The target is the sporulation protein YabP from Alicyclobacillaceae, or possibly a single domain of it. The site of interest is formed by strands and adjoining loops, and mixes hydrophobic side chains with charged ones.

The target sequence is: MSDASVHHVQLENRQRAEITGVTSVESFDITEFTLTTSAGVLQVHGADLHMKHLDLESGHVIIEGLVTGMQYLPESKKKRGLTTRLKW

The binder is a nanobody of 126 residues, which begins as: DVQLVESGGGLVQAGGSLRVSCAASGRTIRDFMIGWFRQAPGKEREFVAAIIPQLGRTYYADSVKGRFTISRDSAKNTVYLQMNSLKPEDTAVYYCAAEEMDFTPRPYRPEDYDYWGQGTQVTVSS

Backbone model:
């Protein structure tokens, strides 16, 4: 697996989002994708969205449809000691 | 271009358990959503369970929730269906199917799956 910490988003004409650094797909439907990435949790909003490509070994996801927005969710403030192994 | 071979069917008493396997060859299961369907004599194929191997995301028909568990072993390129608390109405030929990863998840529709195995018979006696 290449360096999965590199998170890149390329959006073409608001119709095709190519996203790298993806570690998992938490949920997806025709209006919203929620992706865990090396740079945080990314939500992609739109219409008629579908997953065109998924390869979690390379961390690569392609979403097609009409993209209306993208946002990163706020990070949890409770991260710290070993009990929060949810991080790096 | 992916070949699917089911195995592990047989005769089992009501209340018993059985695990069926779907071994894939030609391509890796990570390229697909893998589903299990079943067909009893005189009935249409019915959705049972599905998994997206890359995500570990699973789907179940209401009639099998809590009793059946779908899983995968990527190293063996194989998907399993663990069937517990079997009932006579679970008697059917069980089919494994694969759908290419270009989808909004619609695991329950047999017409969306591109590749099919030949099936394995599961018979549950009372």
């Amino acid at each position: 697996m290449s360096d999965a910490s590199v998170h890149h988003v390329q959006l073409e004409n608001r119709q095709r989002a190519e996203i790298t650094g993806v570690t998992s797909v938490e949920s997806f439907d025709i209006t919203e994708f929620t992706l865990t990435t090396s740079a945080g949790v990314l939500q992609v909003h739109g219409a008629d969205l579908h997953m065109k490509h998924l390869d979690l070994e390379s961390g690569h996801v392609i979403i097609e449809g009409l993209v209306t927005g993208m946002q990163y969710l706020p990070e949890s403030k409770k991260k710290r000691g070993l009990t929060t192994r949810l991080k790096w | 271009d992916v070949q699917l071979v089911e195995s592990g069917g047989g005769l089992v008493q009501a209340g018993g358990s059985l695990r069926v396997s779907c071994a894939a060859s030609g391509r890796t299961i990570r390229d697909f959503m893998i589903g299990w369907f079943r067909q009893a004599p005189g009935k249409e194929r019915e959705f049972v369970a599905a998994i997206i191997p890359q995500l570990g995301r699973t789907y179940y028909a209401d009639s099998v929730k809590g009793r059946f568990t779908i899983s995968r072993d990527s190293a063996k390129n194989t998907v399993y269906l663990q069937m517990n608390s079997l009932k006579p109405e679970d008697t059917a030929v069980y089919y494994c199917a694969a759908e290419e990863m270009d989808f909004t998840p619609r695991p329950y529709r047999p017409e969306d799956y591109d590749y099919w195995g030949q099936g394995t018979q599961v018979t549950v006696s009372s």

Residues are numbered sequentially along each chain, not by an antibody convention. All structures, and all verdicts on whether a change helps binding, are computed rather than measured.

In the starting model, Arg30 of the binder's first complementarity-determining region (CDR1) forms salt bridges with target Asp55 and Glu57. In CDR2, Ile52 rests on target Phe28 and Leu55 on target Val25 and Leu54, while Gln54 and Arg57 hydrogen-bond to the target backbone. CDR3 meets the site through residues 101 to 105. Each round changes the binder and is compared with the parent sequence, the best design up to that point.

Round 1 combines Asp102→Gln with Phe103→Trp and scores below the parent sequence. In the parent, Asp102 forms a salt bridge with target Lys52, and the backbone of Phe103 hydrogen-bonds to that of target Met51. The variant cannot be placed reliably on the target, so the lost charge and the larger ring are both only possible causes.

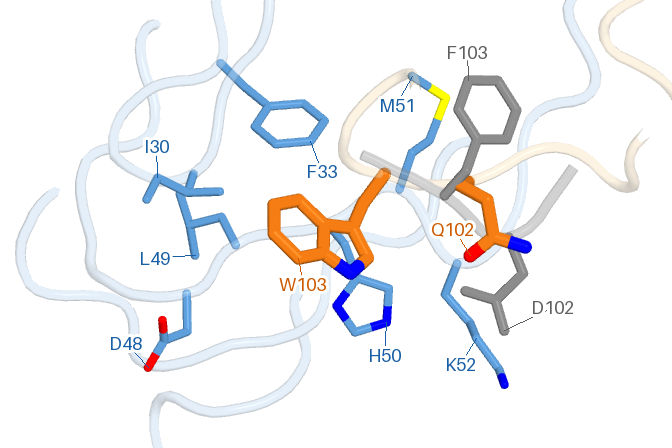
Phe103→Trp and Asp102→Gln overlaid on the parent pose, with old side chains gray, new ones orange, and target residues, including His50, Met51 and Lys52, blue. Dashes in these pictures mark polar contacts in a single prediction; some don't hold up in repeat predictions, and the text doesn't count them.

In round 2, Leu55→Phe, Arg57→Val and Asp102→Glu together score below the parent, and no dependable arrangement of the complex emerges. Valine cannot supply the side-chain hydrogen bonds that Arg57 donates to the backbone of target Val25 and Glu26, but the other changes may share the blame.

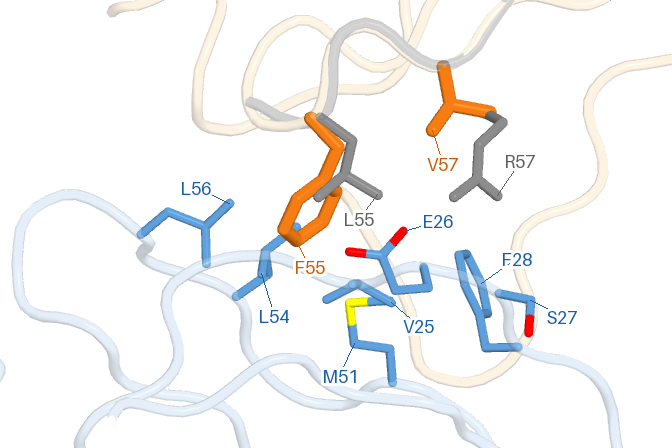
Leu55→Phe and Arg57→Val overlaid on the parent pose, near target Val25, Glu26 and Leu54.

Round 3 makes the single change Pro105→Ser, which scores above the parent. Proline lies against target Phe28, whereas serine only grazes Phe28 and Asp29. The gains appear nearby: binder Met101 meets target His53, Phe103 packs against target Met51, and Asp102 adds a main-chain hydrogen bond to Met51. Removing the rigid proline ring may let CDR3 settle along the target strand. Ser105 is carried forward.

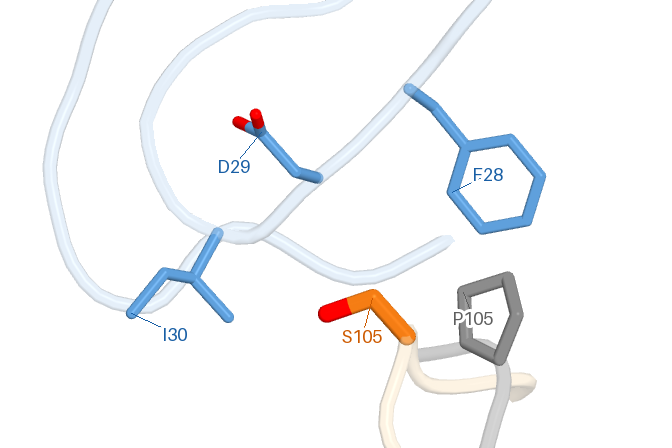
Pro105→Ser beside target Phe28, Asp29 and Ile30.

With Leu55→Tyr and Ser105→Tyr, round 4 scores far below the new parent. Large aromatic rings replace both the leucine on target Val25 and Leu54 and the small serine beside target Phe28. Crowding is a plausible cause, although there is no trustworthy model of the complex to confirm it.

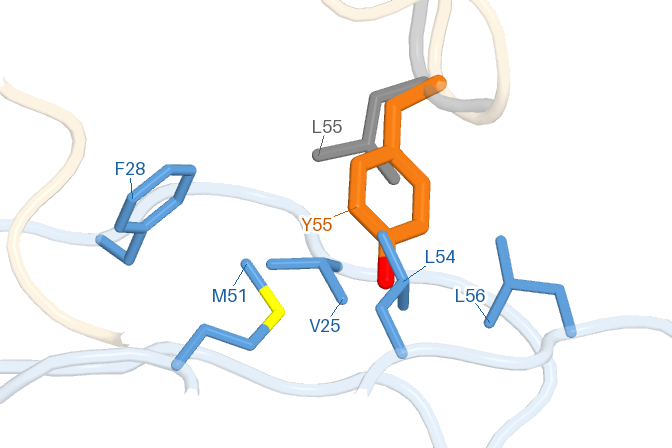
Leu55→Tyr superimposed on the parent pose, near target Val25, Phe28 and Leu54.

Asp102→Val, alone in round 5, scores about level with the parent. Aspartate contacts target His50 and Lys52 and hydrogen-bonds to His50 and the Met51 backbone. Valine keeps only the packing against His50, and binder Met101 loses target His53. The polar contacts thus seem dispensable here, perhaps because a nonpolar group costs less to withdraw from water. The parent retains Asp102.

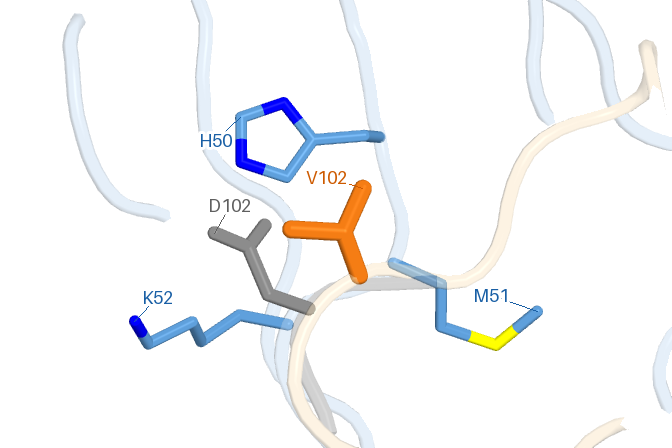
Asp102→Val beside target His50, Met51 and Lys52.

Round 6 introduces Arg57→Lys, Met101→Gly and Ser105→Gly, and the result scores above the parent. Position 57 gives up its hydrogen bond to the backbone of target Glu26, position 101 leaves target His53, and Gly105 merely brushes target Phe28. Binder Thr104 gains packing against target Ile30, while Asp102 trades its packing on target Lys52 for a salt bridge. These contacts do not readily explain the improvement, and no single change can be credited. All three enter the parent sequence.

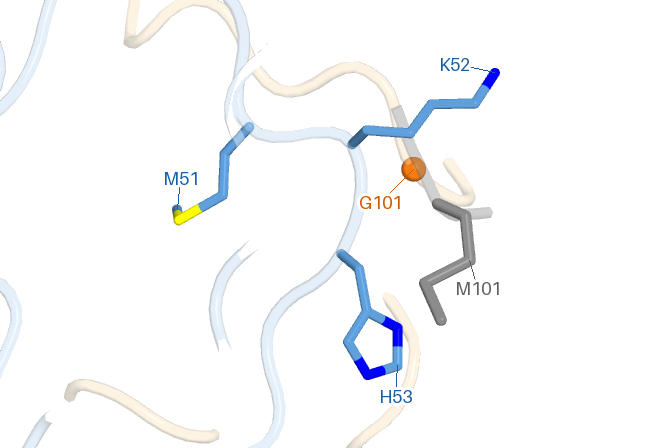
Met101→Gly beside target Met51, Lys52 and His53.

Gln54→Met, Lys57→Asp and Asp102→Gly put round 7 far below the parent, without a credible pose. Methionine lacks the amide with which Gln54 hydrogen-bonds to the backbone of target Leu54 and Leu56. In addition, Asp57 would bring negative charge near target Glu26, and Gly102 has no side chain to offer target His50. Any of these could contribute.

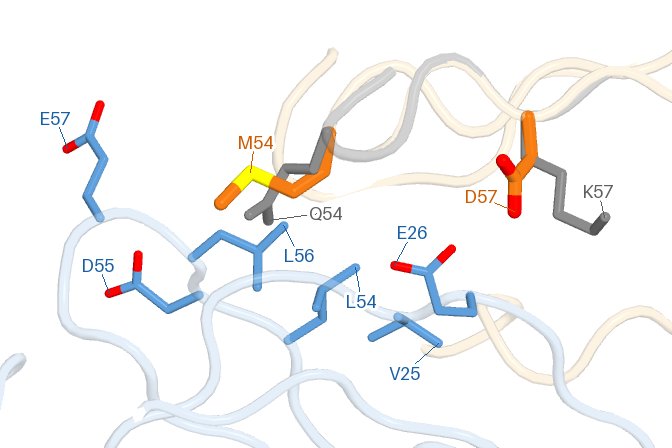
Gln54→Met and Lys57→Asp overlaid on the parent pose, near target Glu26, Leu54 and Leu56.

Round 8 pairs Leu55→Lys with Phe103→Val and scores far below the parent. Leu55 covers target Val25 and Leu54, and Phe103 covers target Phe28 and Met51. The variant's placement is uncertain, but adding a charge and removing a ring probably leaves this hydrophobic surface poorly matched.

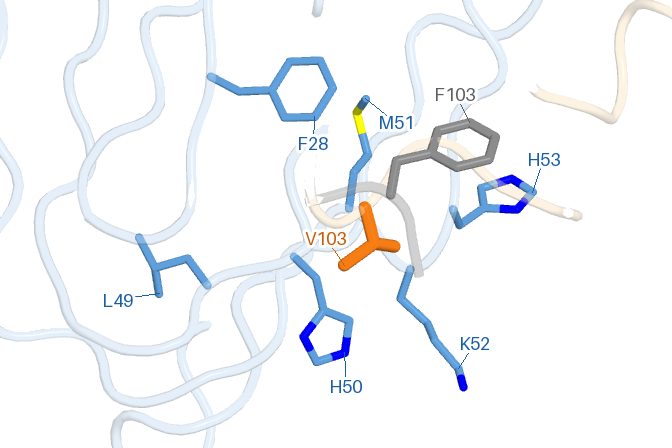
Phe103→Val set on the parent pose, near target Phe28 and Met51.

The round 9 variant, Arg30→Pro with Asp102→Ala, scores far below the parent. The salt bridges from Arg30 to target Asp55 and Glu57 vanish, and proline makes no lasting contact. Ala102 only skims target Met51 and Lys52. Since Asp102 proves replaceable in round 5, the arginine is the likelier loss, though it is not tested alone.

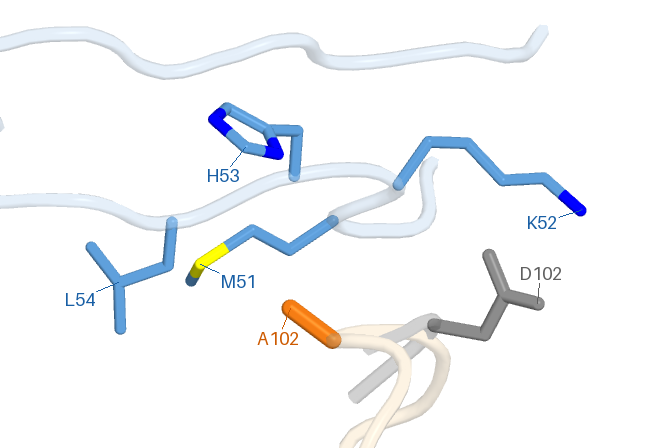
Asp102→Ala near target Met51 and Lys52, with the parent overlaid on the variant's pose.

In round 10, Gln54→Pro, Phe103→Gln and Arg106→Tyr score far below the parent. The original residues pack against target Leu54, against Phe28 and Met51, and against Ile30, respectively, and proline also lacks the hydrogen-bonding amide of Gln54. With so much altered and no reliable pose, the effects cannot be separated.

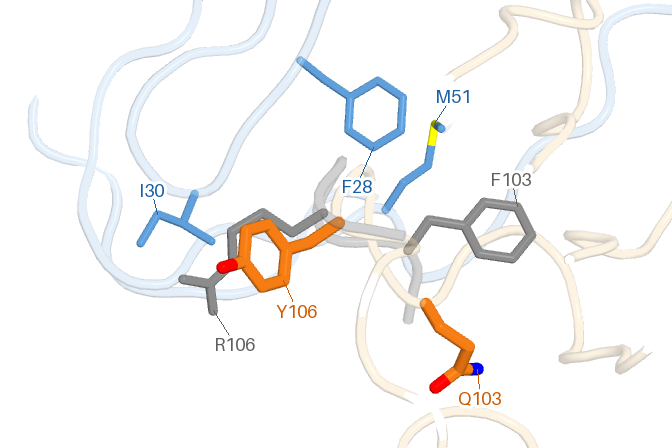
Phe103→Gln and Arg106→Tyr overlaid on the parent pose, near target Phe28, Ile30 and Met51.

Round 11 joins Lys57→Arg to Phe103→Arg and scores below the parent. Arg57 recovers its hydrogen bonds to the backbone of target Val25 and Glu26. Arg103 keeps the main-chain bond to target Met51 but loses the ring's packing against Phe28 and Met51, and binder Asp102 loses its own bond to Met51. The losses in CDR3 appear to outweigh the recovery in CDR2.

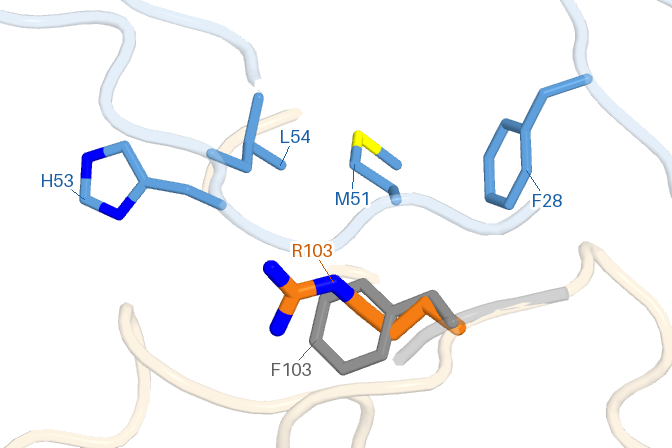
Phe103→Arg beside target Phe28, Met51, His53 and Leu54.

Arg30→Tyr, Asp102→Pro and Gly105→Phe, combined in round 12, score far below the parent and leave the binding mode unresolved. Tyrosine cannot form salt bridges with target Asp55 and Glu57, proline constrains a backbone that pairs with target Met51, and phenylalanine adds bulk beside target Phe28. Each is a possible liability.

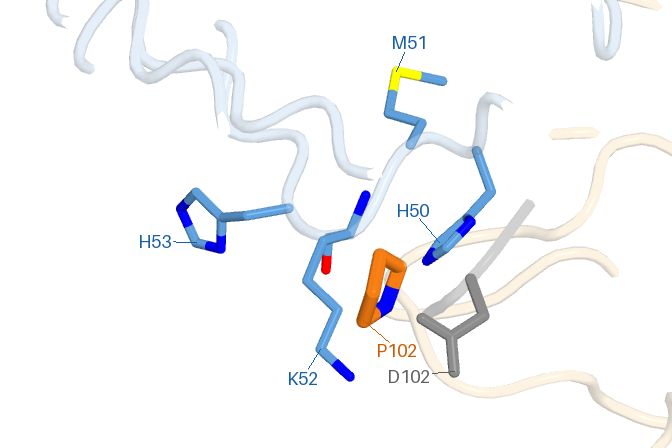
Asp102→Pro superimposed on the parent pose, near target His50, Met51 and Lys52.

Round 13 tests Tyr59→Phe, which scores below the parent. Tyr59 makes only glancing contact with target Phe28, and without its hydroxyl the ring has no persistent partner on the target. So small a difference in contacts does not account for the result.

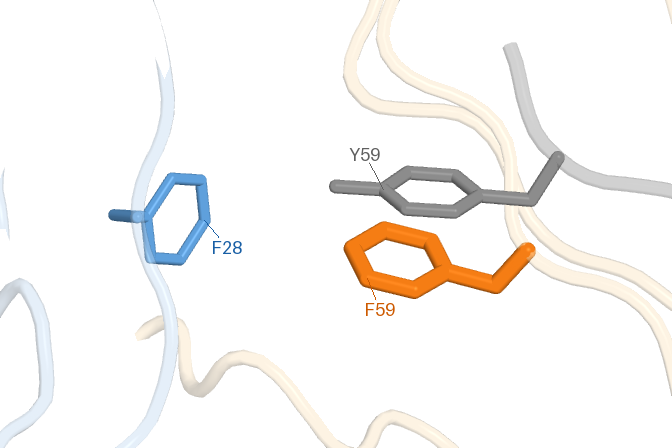
Tyr59→Phe shown with target Phe28.

With Gln54→Leu and Asp102→Asn, round 14 falls far below the parent. Both changes roughly preserve size, but leucine cannot reproduce the side-chain hydrogen bonds to the backbone of target Leu54 and Leu56, and asparagine has no charge for target Lys52. No convincing pose is found. The tolerance of valine at binder position 102 points tentatively to Gln54 as the greater loss.

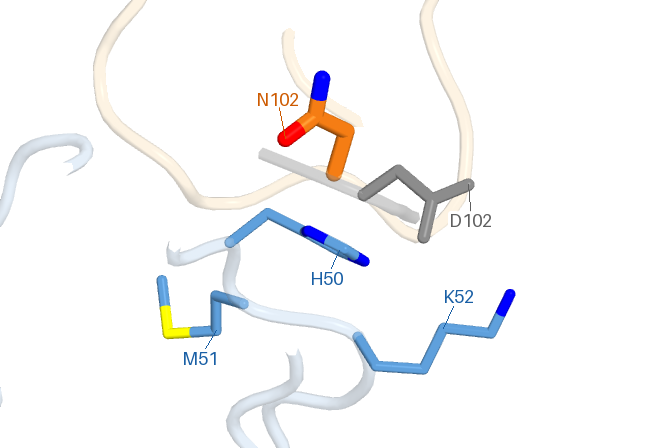
Asp102→Asn set on the parent pose, near target His50, Met51 and Lys52.

Gly105→Lys, the only change in round 15, scores below the parent. Glycine lightly touches target Phe28, while lysine finds no stable contact. Binder Phe103 gains packing against target Leu54, but both it and Asp102 lose their main-chain hydrogen bonds to target Met51. A long, charged side chain here seems to pull the loop out of alignment with the strand.

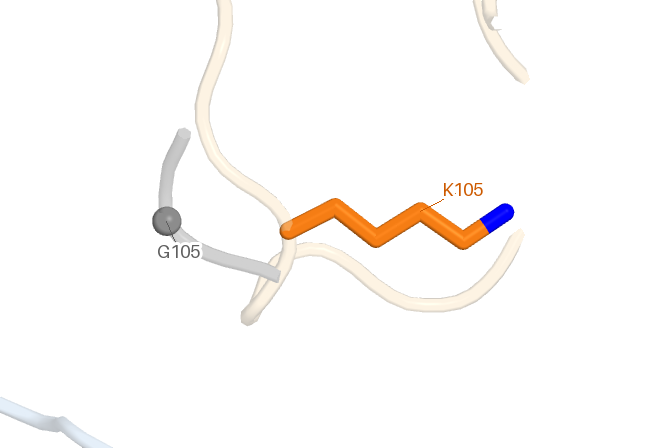
Gly105→Lys, with the parent overlaid on the variant's pose.

Round 16 carries Arg30→Lys and Leu55→Pro and scores far below the parent, with no well-defined complex. Lysine keeps the positive charge that faces target Asp55 and Glu57, though with different geometry. Proline shortens the side chain lying on target Val25 and Leu54 and may distort CDR2, making it the more drastic change in chemical terms.

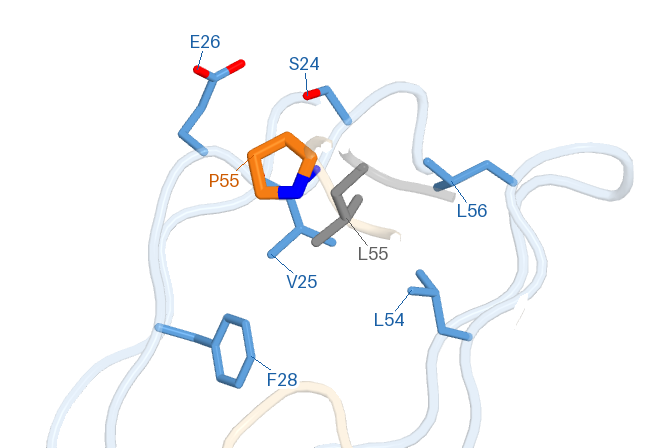
Leu55→Pro overlaid on the parent pose, near target Val25, Phe28 and Leu54.

In round 17, Arg30→Tyr and Leu55→Trp score far below the parent. The variant cannot be positioned with confidence. It lacks the charge that complements target Asp55 and Glu57, and tryptophan may be too large for the space that leucine occupies against target Val25 and Leu54.

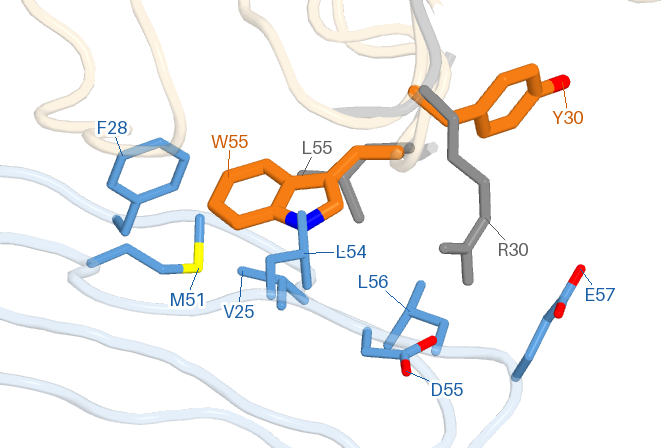
Leu55→Trp and Arg30→Tyr set on the parent pose, near target Val25, Leu54, Asp55 and Glu57.

Round 18 makes Phe103→Gln alone, and it scores below the parent. The packing against target Phe28 and Met51 disappears, as do the main-chain bonds from binder positions 102 and 103 to Met51. Binder Thr104 also leaves target Ile30, and new contacts from Leu55 and Lys57 to target Phe28 do not compensate. The phenyl ring apparently anchors the surrounding loop.

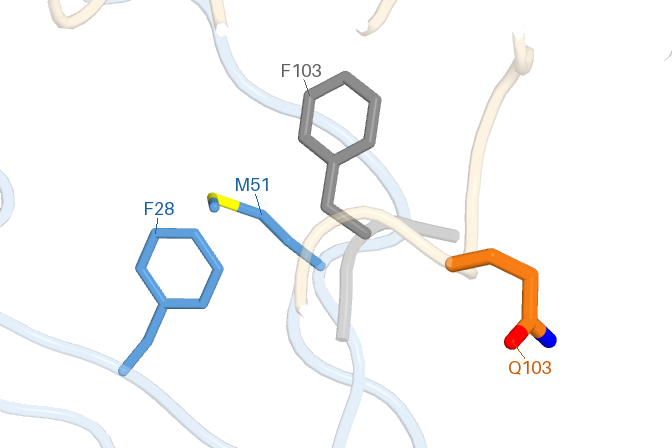
Phe103→Gln shown with target Phe28 and Met51.

Round 19 combines Asp102→Val with Gly105→Ser and scores far above the parent. Val102 keeps the packing against target His50 but gives up the bond to Met51 and the salt bridge to Lys52. Where glycine only brushes target Phe28, Ser105 sits against Phe28 and Asp29 and hydrogen-bonds to the Ile30 backbone. Binder Lys57 gains contact with target Phe28, Phe103 shifts from target Phe28 to Leu54, and Thr104 loses its packing against target Ile30.

Both changes are kept, and neither can be credited alone. Val102 and Ser105 also occur together in round 5 without benefit, which suggests that their value depends on Lys57, Gly101 or both.

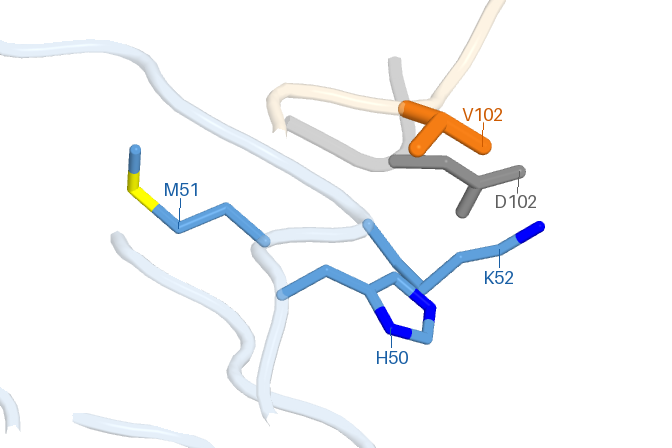
Asp102→Val among target His50, Met51 and Lys52.

The round 19 design is the best overall. It scores far above the starting nanobody, has a confidently predicted interface, and differs from the start by Arg57→Lys, Met101→Gly, Asp102→Val and Pro105→Ser.

Its sequence is: DVQLVESGGGLVQAGGSLRVSCAASGRTIRDFMIGWFRQAPGKEREFVAAIIPQLGKTYYADSVKGRFTISRDSAKNTVYLQMNSLKPEDTAVYYCAAEEGVFTSRPYRPEDYDYWGQGTQVTVSS

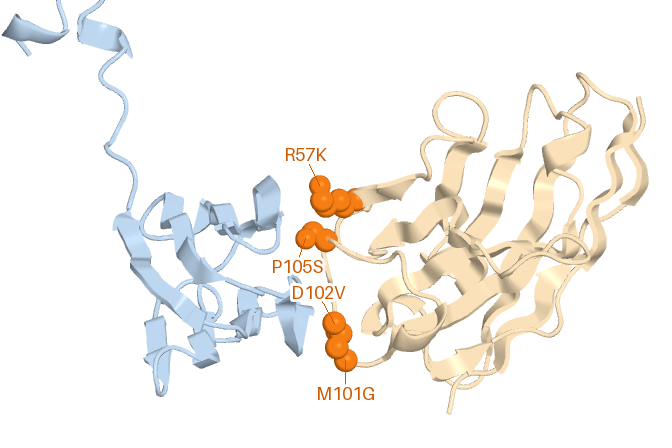
The whole final complex, with the target pale blue, the binder pale orange, and side chains that differ from the start as orange spheres.

The predictions favor a binder that covers the hydrophobic surface of target Val25, Phe28, Met51 and Leu54 while hydrogen-bonding to the exposed backbone nearby. Binder Phe103 does both, and is the best-supported anchor. They also favor aliphatic Leu55, the amide of Gln54, and positively charged Arg30 opposite target Asp55 and Glu57, although the evidence for these comes only from combined changes. Binder Ile52 and Lys57 against target Phe28, and Arg106 against target Ile30, extend the modelled interface, and tyrosine is preferred to phenylalanine at binder position 59.

Around Phe103, the favored CDR3 residues are compact: glycine at 101, valine at 102 against target His50, and serine at 105 within reach of the target backbone. A negative charge at 102 is not required. For predicted binding, the features to avoid are polar or charged replacements for Phe103, rigid or large side chains at 105, and combinations that remove Arg30 or Gln54 or place an aromatic ring, a charge or a proline at 55.